The starting design is an 84-residue helical minibinder that sits with its second and third helices against the target, a DUF2442 domain-containing protein from Clostridiaceae.

Target sequence: MNLSIKIKNVEPLENFILSVTFTNDIEKIYDVKNLFEKLPQMFKPIQDNPSLFKNVCVDSGGIGISRNENIDISEYELWENGILK

Starting design: SERLRLLLEKLDEIREEAEENDYSEETLNRAQRKLVRLAQDFGLDYELVERLYEEDISSEERKEIIIDIIEFEKEEAERALAEQ

Predicted starting complex, target first:
Amino acid sequence: MNLSIKIKNVEPLENFILSVTFTNDIEKIYDVKNLFEKLPQMFKPIQDNPSLFKNVCVDSGGIGISRNENIDISEYELWENGILK
Amino acid sequence: SERLRLLLEKLDEIREEAEENDYSEETLNRAQRKLVRLAQDFGLDYELVERLYEEDISSEERKEIIIDIIEFEKEEAERALAEQ
Repeated sequence: MNLSIKIKNVEPLENFILSVTFTNDIEKIYDVKNLFEKLPQMFKPIQDNPSLFKNVCVDSGGIGISRNENIDISEYELWENGILK
Repeated sequence: SERLRLLLEKLDEIREEAEENDYSEETLNRAQRKLVRLAQDFGLDYELVERLYEEDISSEERKEIIIDIIEFEKEEAERALAEQ
């Protein structure tokens, strides 16, 4: 595991897709719906109100992305299960 | 392996912080977020973590579930280390 790679930027796209830029300038596409099956209750608020998805932001230090406790995705998840753009 | 030892350390840190703060609502909130991140990082049991987000969960239930998750995942990690 490469613990030196952090999140530099995140851009919410349509259909719960994230465009994630890492500190090494690699970009990955991540489908948050992959987590809906694993964590349905945590993600229920954004499934009920998709406009909340557009407010995600990078955590301090680039260790994950979050929005008001309703979205909580680690840098590791985005890196390991994201798809190279 | 080093990853399993790191997981054990992080689980201990969550438990110790919660105990030191008498399981205040603030520390339960932090523990819950840390466990969700650990589940993603280490492939923990998402079903247990999901219980923390159930509607109408009480603070005492949240505390009990957090403790149960930590104990279960430590036992699993210790078993995995013993098999290596």

On helix 2, Arg37 forms salt bridges with the target's Asp59 and Asp72, while Gln40 and Asp41 hydrogen-bond to the target strand spanning Asp72 to Ser74. Arg33 rests on target Glu69, and Val36 on target Met42 and Asp72. From helix 3, Tyr46, Glu50 and Tyr53 cover the target's stretch from Lys38 to Met42.

All structures and effects described here are model predictions, unverified by experiment. Each step makes substitutions in the parent sequence, the best binder so far, and is compared with it.

If R37S, D41P, Y46N and E50T are introduced, the predicted verdict for binding is severe impairment. The model cannot place the binder reliably. Serine cannot replace Arg37's salt bridges, and proline tends to disrupt helices, but the four effects cannot be separated.

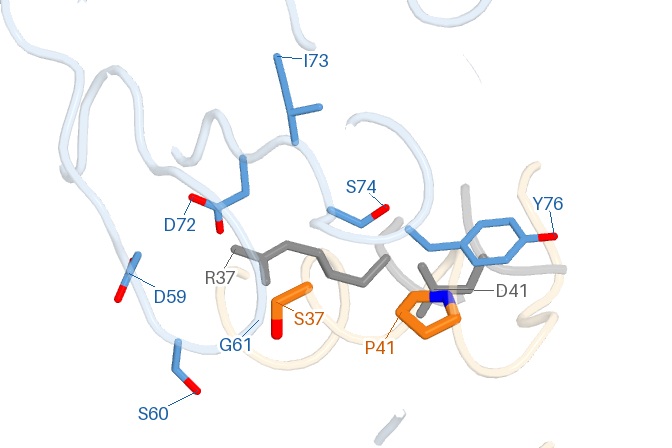
R37S and D41P near target Asp59, Asp72 and Ser74, with old side chains in gray, new ones in orange and target residues in blue. Here and below, any dashes link polar atoms that lie close in one sampled model; the text goes by what most predictions agree on, which may be fewer bonds.

Predicted affinity following R33H, D41Y, Y46Q and Y53W turns out much lower. No dependable pose emerges even with Arg37 intact, suggesting that this arginine cannot hold the interface alone.

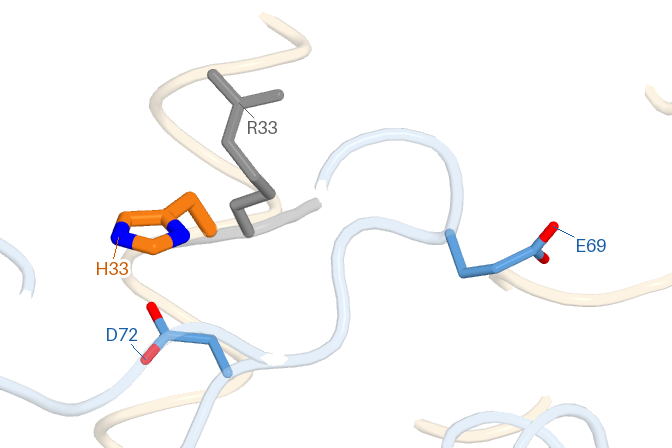
R33H beside target Glu69 and Asp72.

For this binder, the set R3Q, R37Q, E50K and Y53F is expected to hinder binding greatly. The docking becomes uncertain. The set removes the charge facing the target's aspartates and reverses the charge at position 50, and either could contribute.

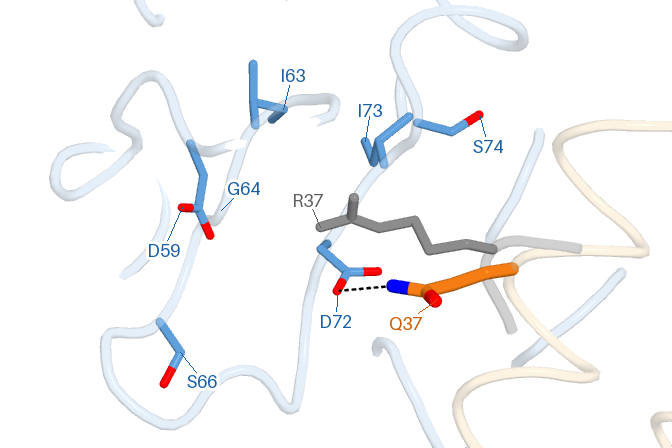
R37Q near target Asp59, Ile63 and Asp72.

If E50Y is introduced alone, the modelled result is severe impairment. Glu50 lies against target Leu39, Pro40 and Gln41 and hydrogen-bonds to the backbone of target Gln41 and Met42. With tyrosine, no convincing pose remains. A bulky ring probably cannot occupy a site suited to a compact hydrogen-bond acceptor.

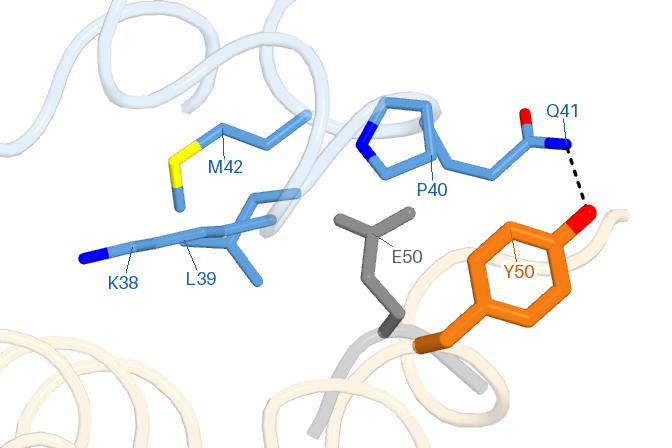
E50Y beside target Lys38 through Met42.

Computed affinity following E50D turns out higher. Aspartate keeps the same packing and backbone hydrogen bonds, and the binder's Glu54 now meets target Gln41. The shorter side chain may present its carboxylate at a better distance, with less flexibility to lose. E50D enters the parent sequence.

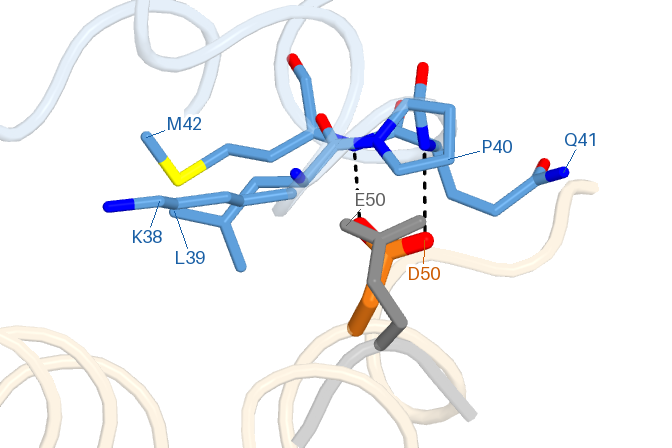
E50D beside target Leu39, Pro40, Gln41 and Met42.

The combination R33Q, R37W, D41H and Y46R is predicted to hinder binding greatly. In this parent, both Arg33 and Arg37 pair with target Asp59 and Asp72. Neither replacement offers that acidic patch a positive charge, which may be why the variant finds no reliable placement.

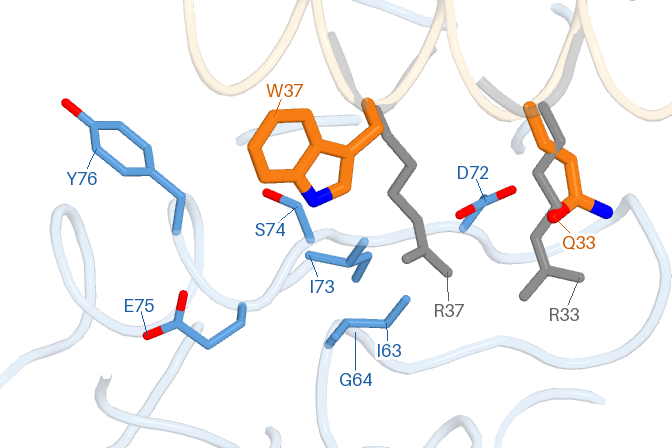
R37W and R33Q laid onto the earlier design's pose, near target Ile63, Asp72 and Ser74.

If R3I, D41I, Y53N and E55Y are introduced, the forecast for binding is severe impairment. Ile41 touches target Met1 and Tyr76 but cannot make aspartate's hydrogen bond to target Ser74. Asn53 still meets target Gln41 and Met42, while Ile3 and Tyr55 make no lasting contact. Val36 also leaves target Leu39 and Asp72, and Arg37 loses its bond to the target's Ile63 backbone, suggesting that helix 2 sits differently.

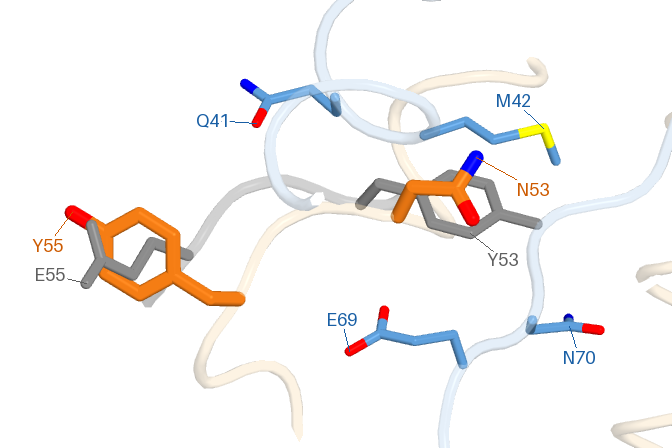
Y53N and E55Y near target Gln41, Met42 and Asn70.

Predicted affinity following E54D turns out essentially unchanged. The shorter loop residue only grazes target Gln41, where glutamate rested against it, and Arg33 loses its packing on target Asp72. Neither contact seems to matter much here, and the parent sequence stays.

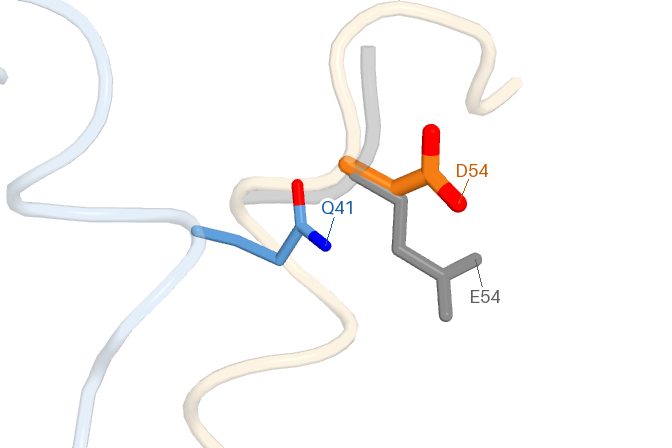
E54D beside target Gln41.

For this binder, the set K10D, L48K, E54D and S59R is expected to help binding. Asp54 again just brushes target Gln41, and the other three positions have no stable contact before or after. Arg37 gains a hydrogen bond to the target's Ser60 backbone and packs against target Gly62, while Val36 leaves target Asp72. Since E54D alone was neutral, the other substitutions may act indirectly, through the fold or overall charge distribution, but none can be singled out. All four join the parent sequence.

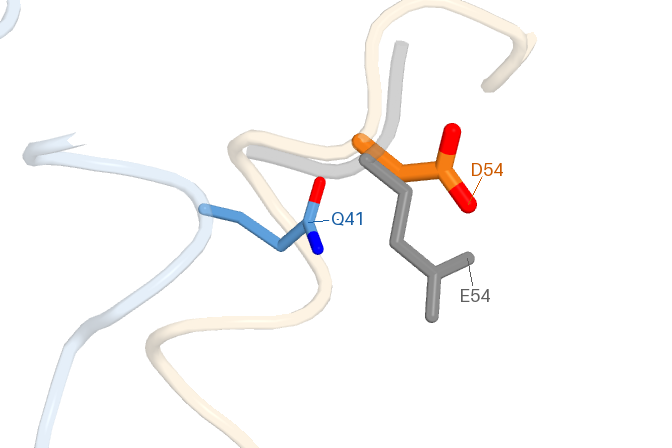
E54D with target Gln41.

If Q40L, D50N, Y53F and E55Q are introduced, the computed verdict is severe impairment. Leu40 touches only target Glu77, giving up glutamine's hydrogen bonds to the backbone of target Asp72 and Ser74. Phe53 keeps its packing but lacks the hydroxyl for Tyr53's bond to the target's Asn70 backbone. Asn50 retains aspartate's contacts without its charge, and Gln55 stays clear. The lost polar interactions are plausible causes, though none is isolated.

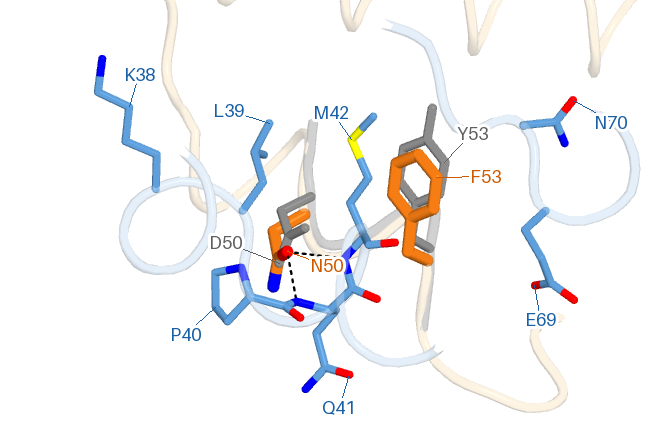
D50N and Y53F near target Leu39, Gln41, Met42 and Asn70.

Modelled affinity following V36K, Y46Q, D54T and E55R turns out much lower. Lys36 gains a salt bridge to target Asp72 but gives up valine's contact with target Leu39, and Gln46 no longer reaches target Lys38. Thr54 and Arg55 merely skim target Gln41. Arg37 loses its salt bridge to target Asp59, so the new lysine may be competing with it for the acidic patch.

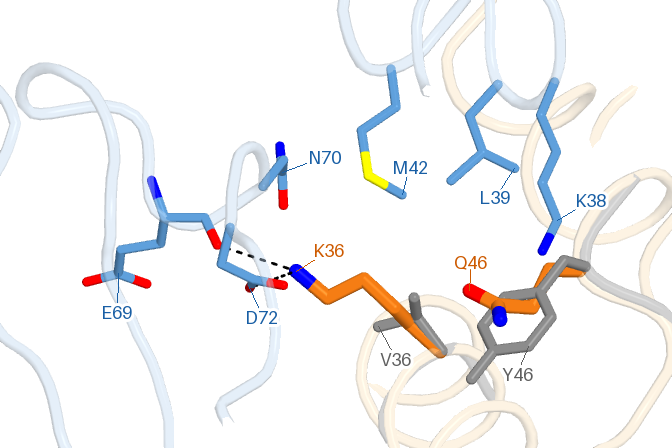
V36K and Y46Q near target Lys38, Leu39, Met42 and Asp72, with the old binder laid onto the new pose.

For this binder, R79E is predicted to be about binding-neutral. Neither side chain at this helix 4 position engages the target, which probably explains why a charge reversal is tolerated. It is not carried forward.

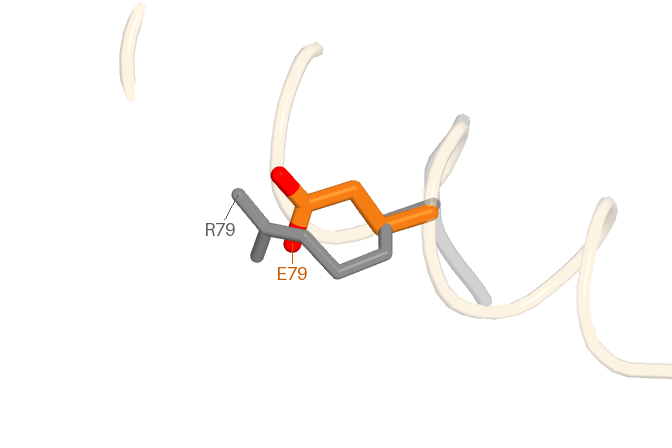
R79E, with no target residue close enough to be drawn.

If D50E is introduced, the expected result is severe impairment. Restoring glutamate preserves the packing and the hydrogen bond to the target's Gln41 backbone, but the bond to target Met42 goes, as does Arg37's contact with target Gly62. Glutamate made both bonds in the starting design, so its extra length appears harder to accommodate in this parent.

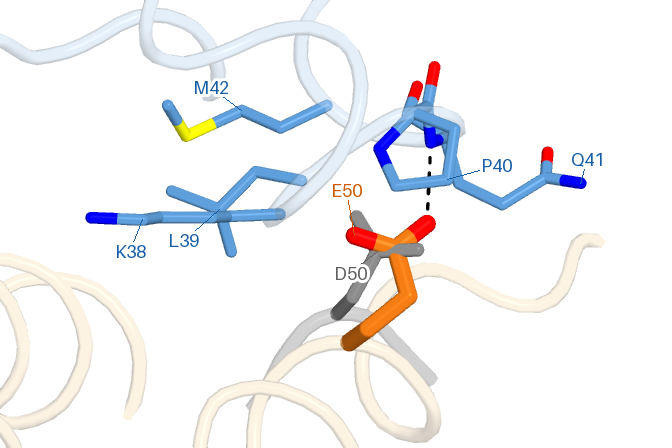
D50E beside target Pro40, Gln41 and Met42.

Predicted affinity following R33N turns out lower. Arg33 lies against target Asp72, whereas asparagine hardly reaches it or target Glu69, and Arg37 shifts from target Gly62 to Gly61. A long, positive side chain seems useful in this acidic neighborhood even without a steady salt bridge.

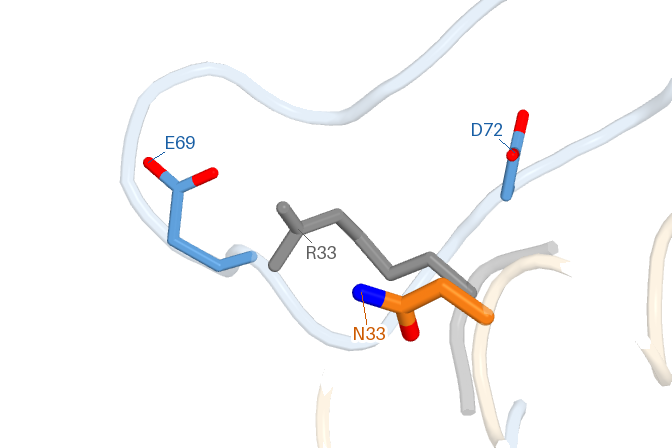
R33N near target Glu69 and Asp72.

For this binder, R37Q is computed to hinder binding. Glutamine hydrogen-bonds to target Asp72 and to the backbone of target Ser60 and Gly61, but the salt bridges and the bond to the target's Ile63 backbone disappear. Neutral hydrogen bonds apparently replace only part of what arginine supplies.

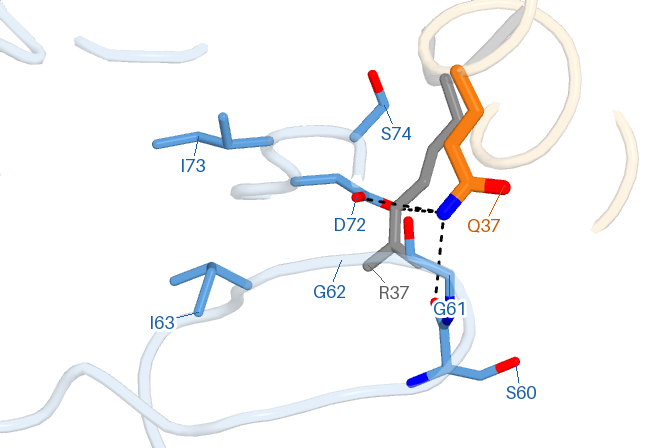
R37Q among target Ser60, Gly61, Ile63 and Asp72.

If R37K, Q40E, Y46L and D50A are introduced, the predicted verdict is severe impairment. The model settles on no clear pose. Lysine keeps the charge but lacks arginine's broad hydrogen-bonding group, Glu40 brings negative charge near target Asp72, and alanine cannot make Asp50's bonds. Their individual shares are unknown.

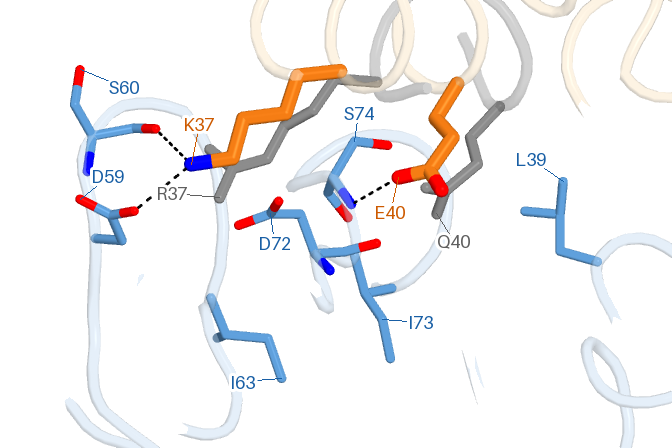
R37K and Q40E near target Asp59, Asp72 and Ser74.

Expected affinity following R3F, R33E, D41I and Y53M turns out much lower. The binder's placement becomes unreliable. Glu33 may be repelled by target Asp72, while Ile41 and Met53 cannot reproduce the side-chain hydrogen bonds to target Ser74 and Asn70.

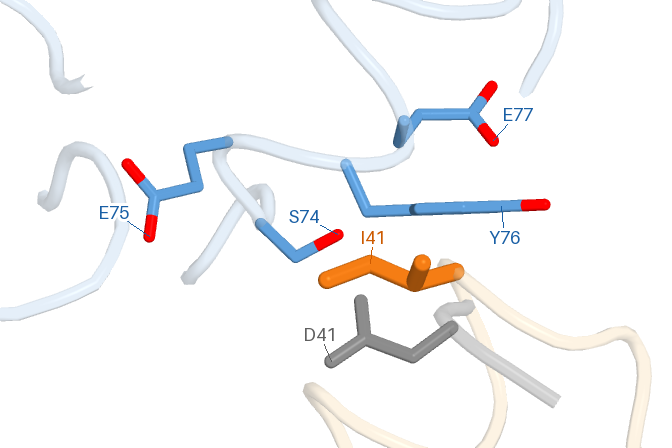
D41I laid onto the earlier design's pose, near target Ser74 and Tyr76.

The set T27A, D41S, K63I and D68E is predicted to hinder binding greatly. Only position 41 touches the target: serine stays against target Tyr76 but loses the hydrogen bond to target Ser74. Gln40 gains a bond to that serine and leaves target Glu77. These modest shifts do not clearly explain so large a drop, and the other substitutions may affect the fold.

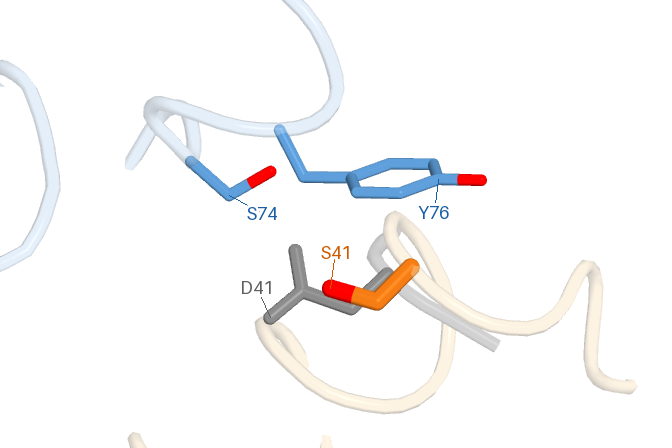
D41S beside target Ser74 and Tyr76.

If R3W, R37Q, D50F and Y53F are introduced, the modelled outcome is severe impairment. No trustworthy pose is found. R37Q alone cost less, so the others probably add to the loss. Phe50 is a likely contributor, given how tyrosine fared there.

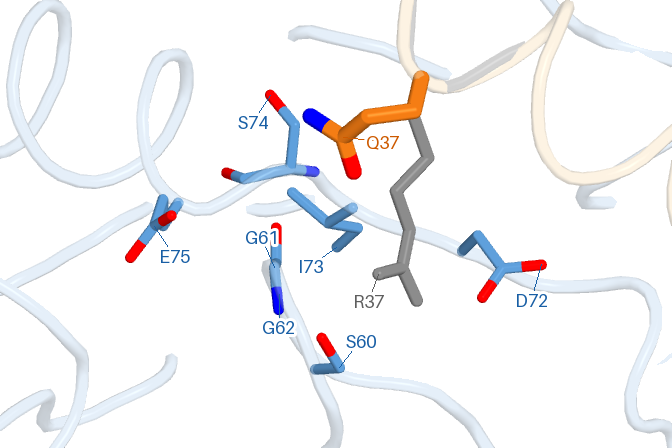
R37Q laid onto the earlier design's pose, near target Ser60, Gly62 and Asp72.

The best design overall carries K10D, L48K, E50D, E54D and S59R. It is predicted to bind far better than the starting design, and its interface is modelled with confidence.

Final design: SERLRLLLEDLDEIREEAEENDYSEETLNRAQRKLVRLAQDFGLDYEKVDRLYDEDISREERKEIIIDIIEFEKEEAERALAEQ

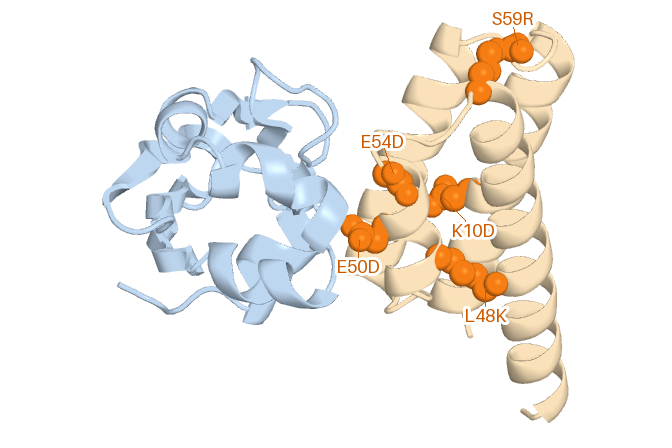
The whole final complex, with the target in pale blue, the binder in pale orange and side chains that differ from the start as orange spheres.

The predictions favor a binder that meets the target's acidic patch, Asp59 and Asp72, with arginine at position 37, supported by another at 33. They also favor aspartate at 50, a short acceptor for the backbone of target Gln41 and Met42. These preferences rest on single substitutions.

With less certainty, because they were changed only in groups, the predictions favor Gln40 and Asp41 for hydrogen bonding along the target's Asp72 to Ser74 strand, a small hydrophobic Val36 against target Leu39 and Met42, and tyrosines at 46 and 53 to cover target Lys38 to Met42, with Tyr53 also bonding to target Asn70. Positions 54 and 79 tolerate the changes tried singly. The main things to avoid are long or bulky side chains at 50, loss of positive charge at 33 or 37, and, more tentatively, nonpolar replacements for the groups that hydrogen-bond to the target.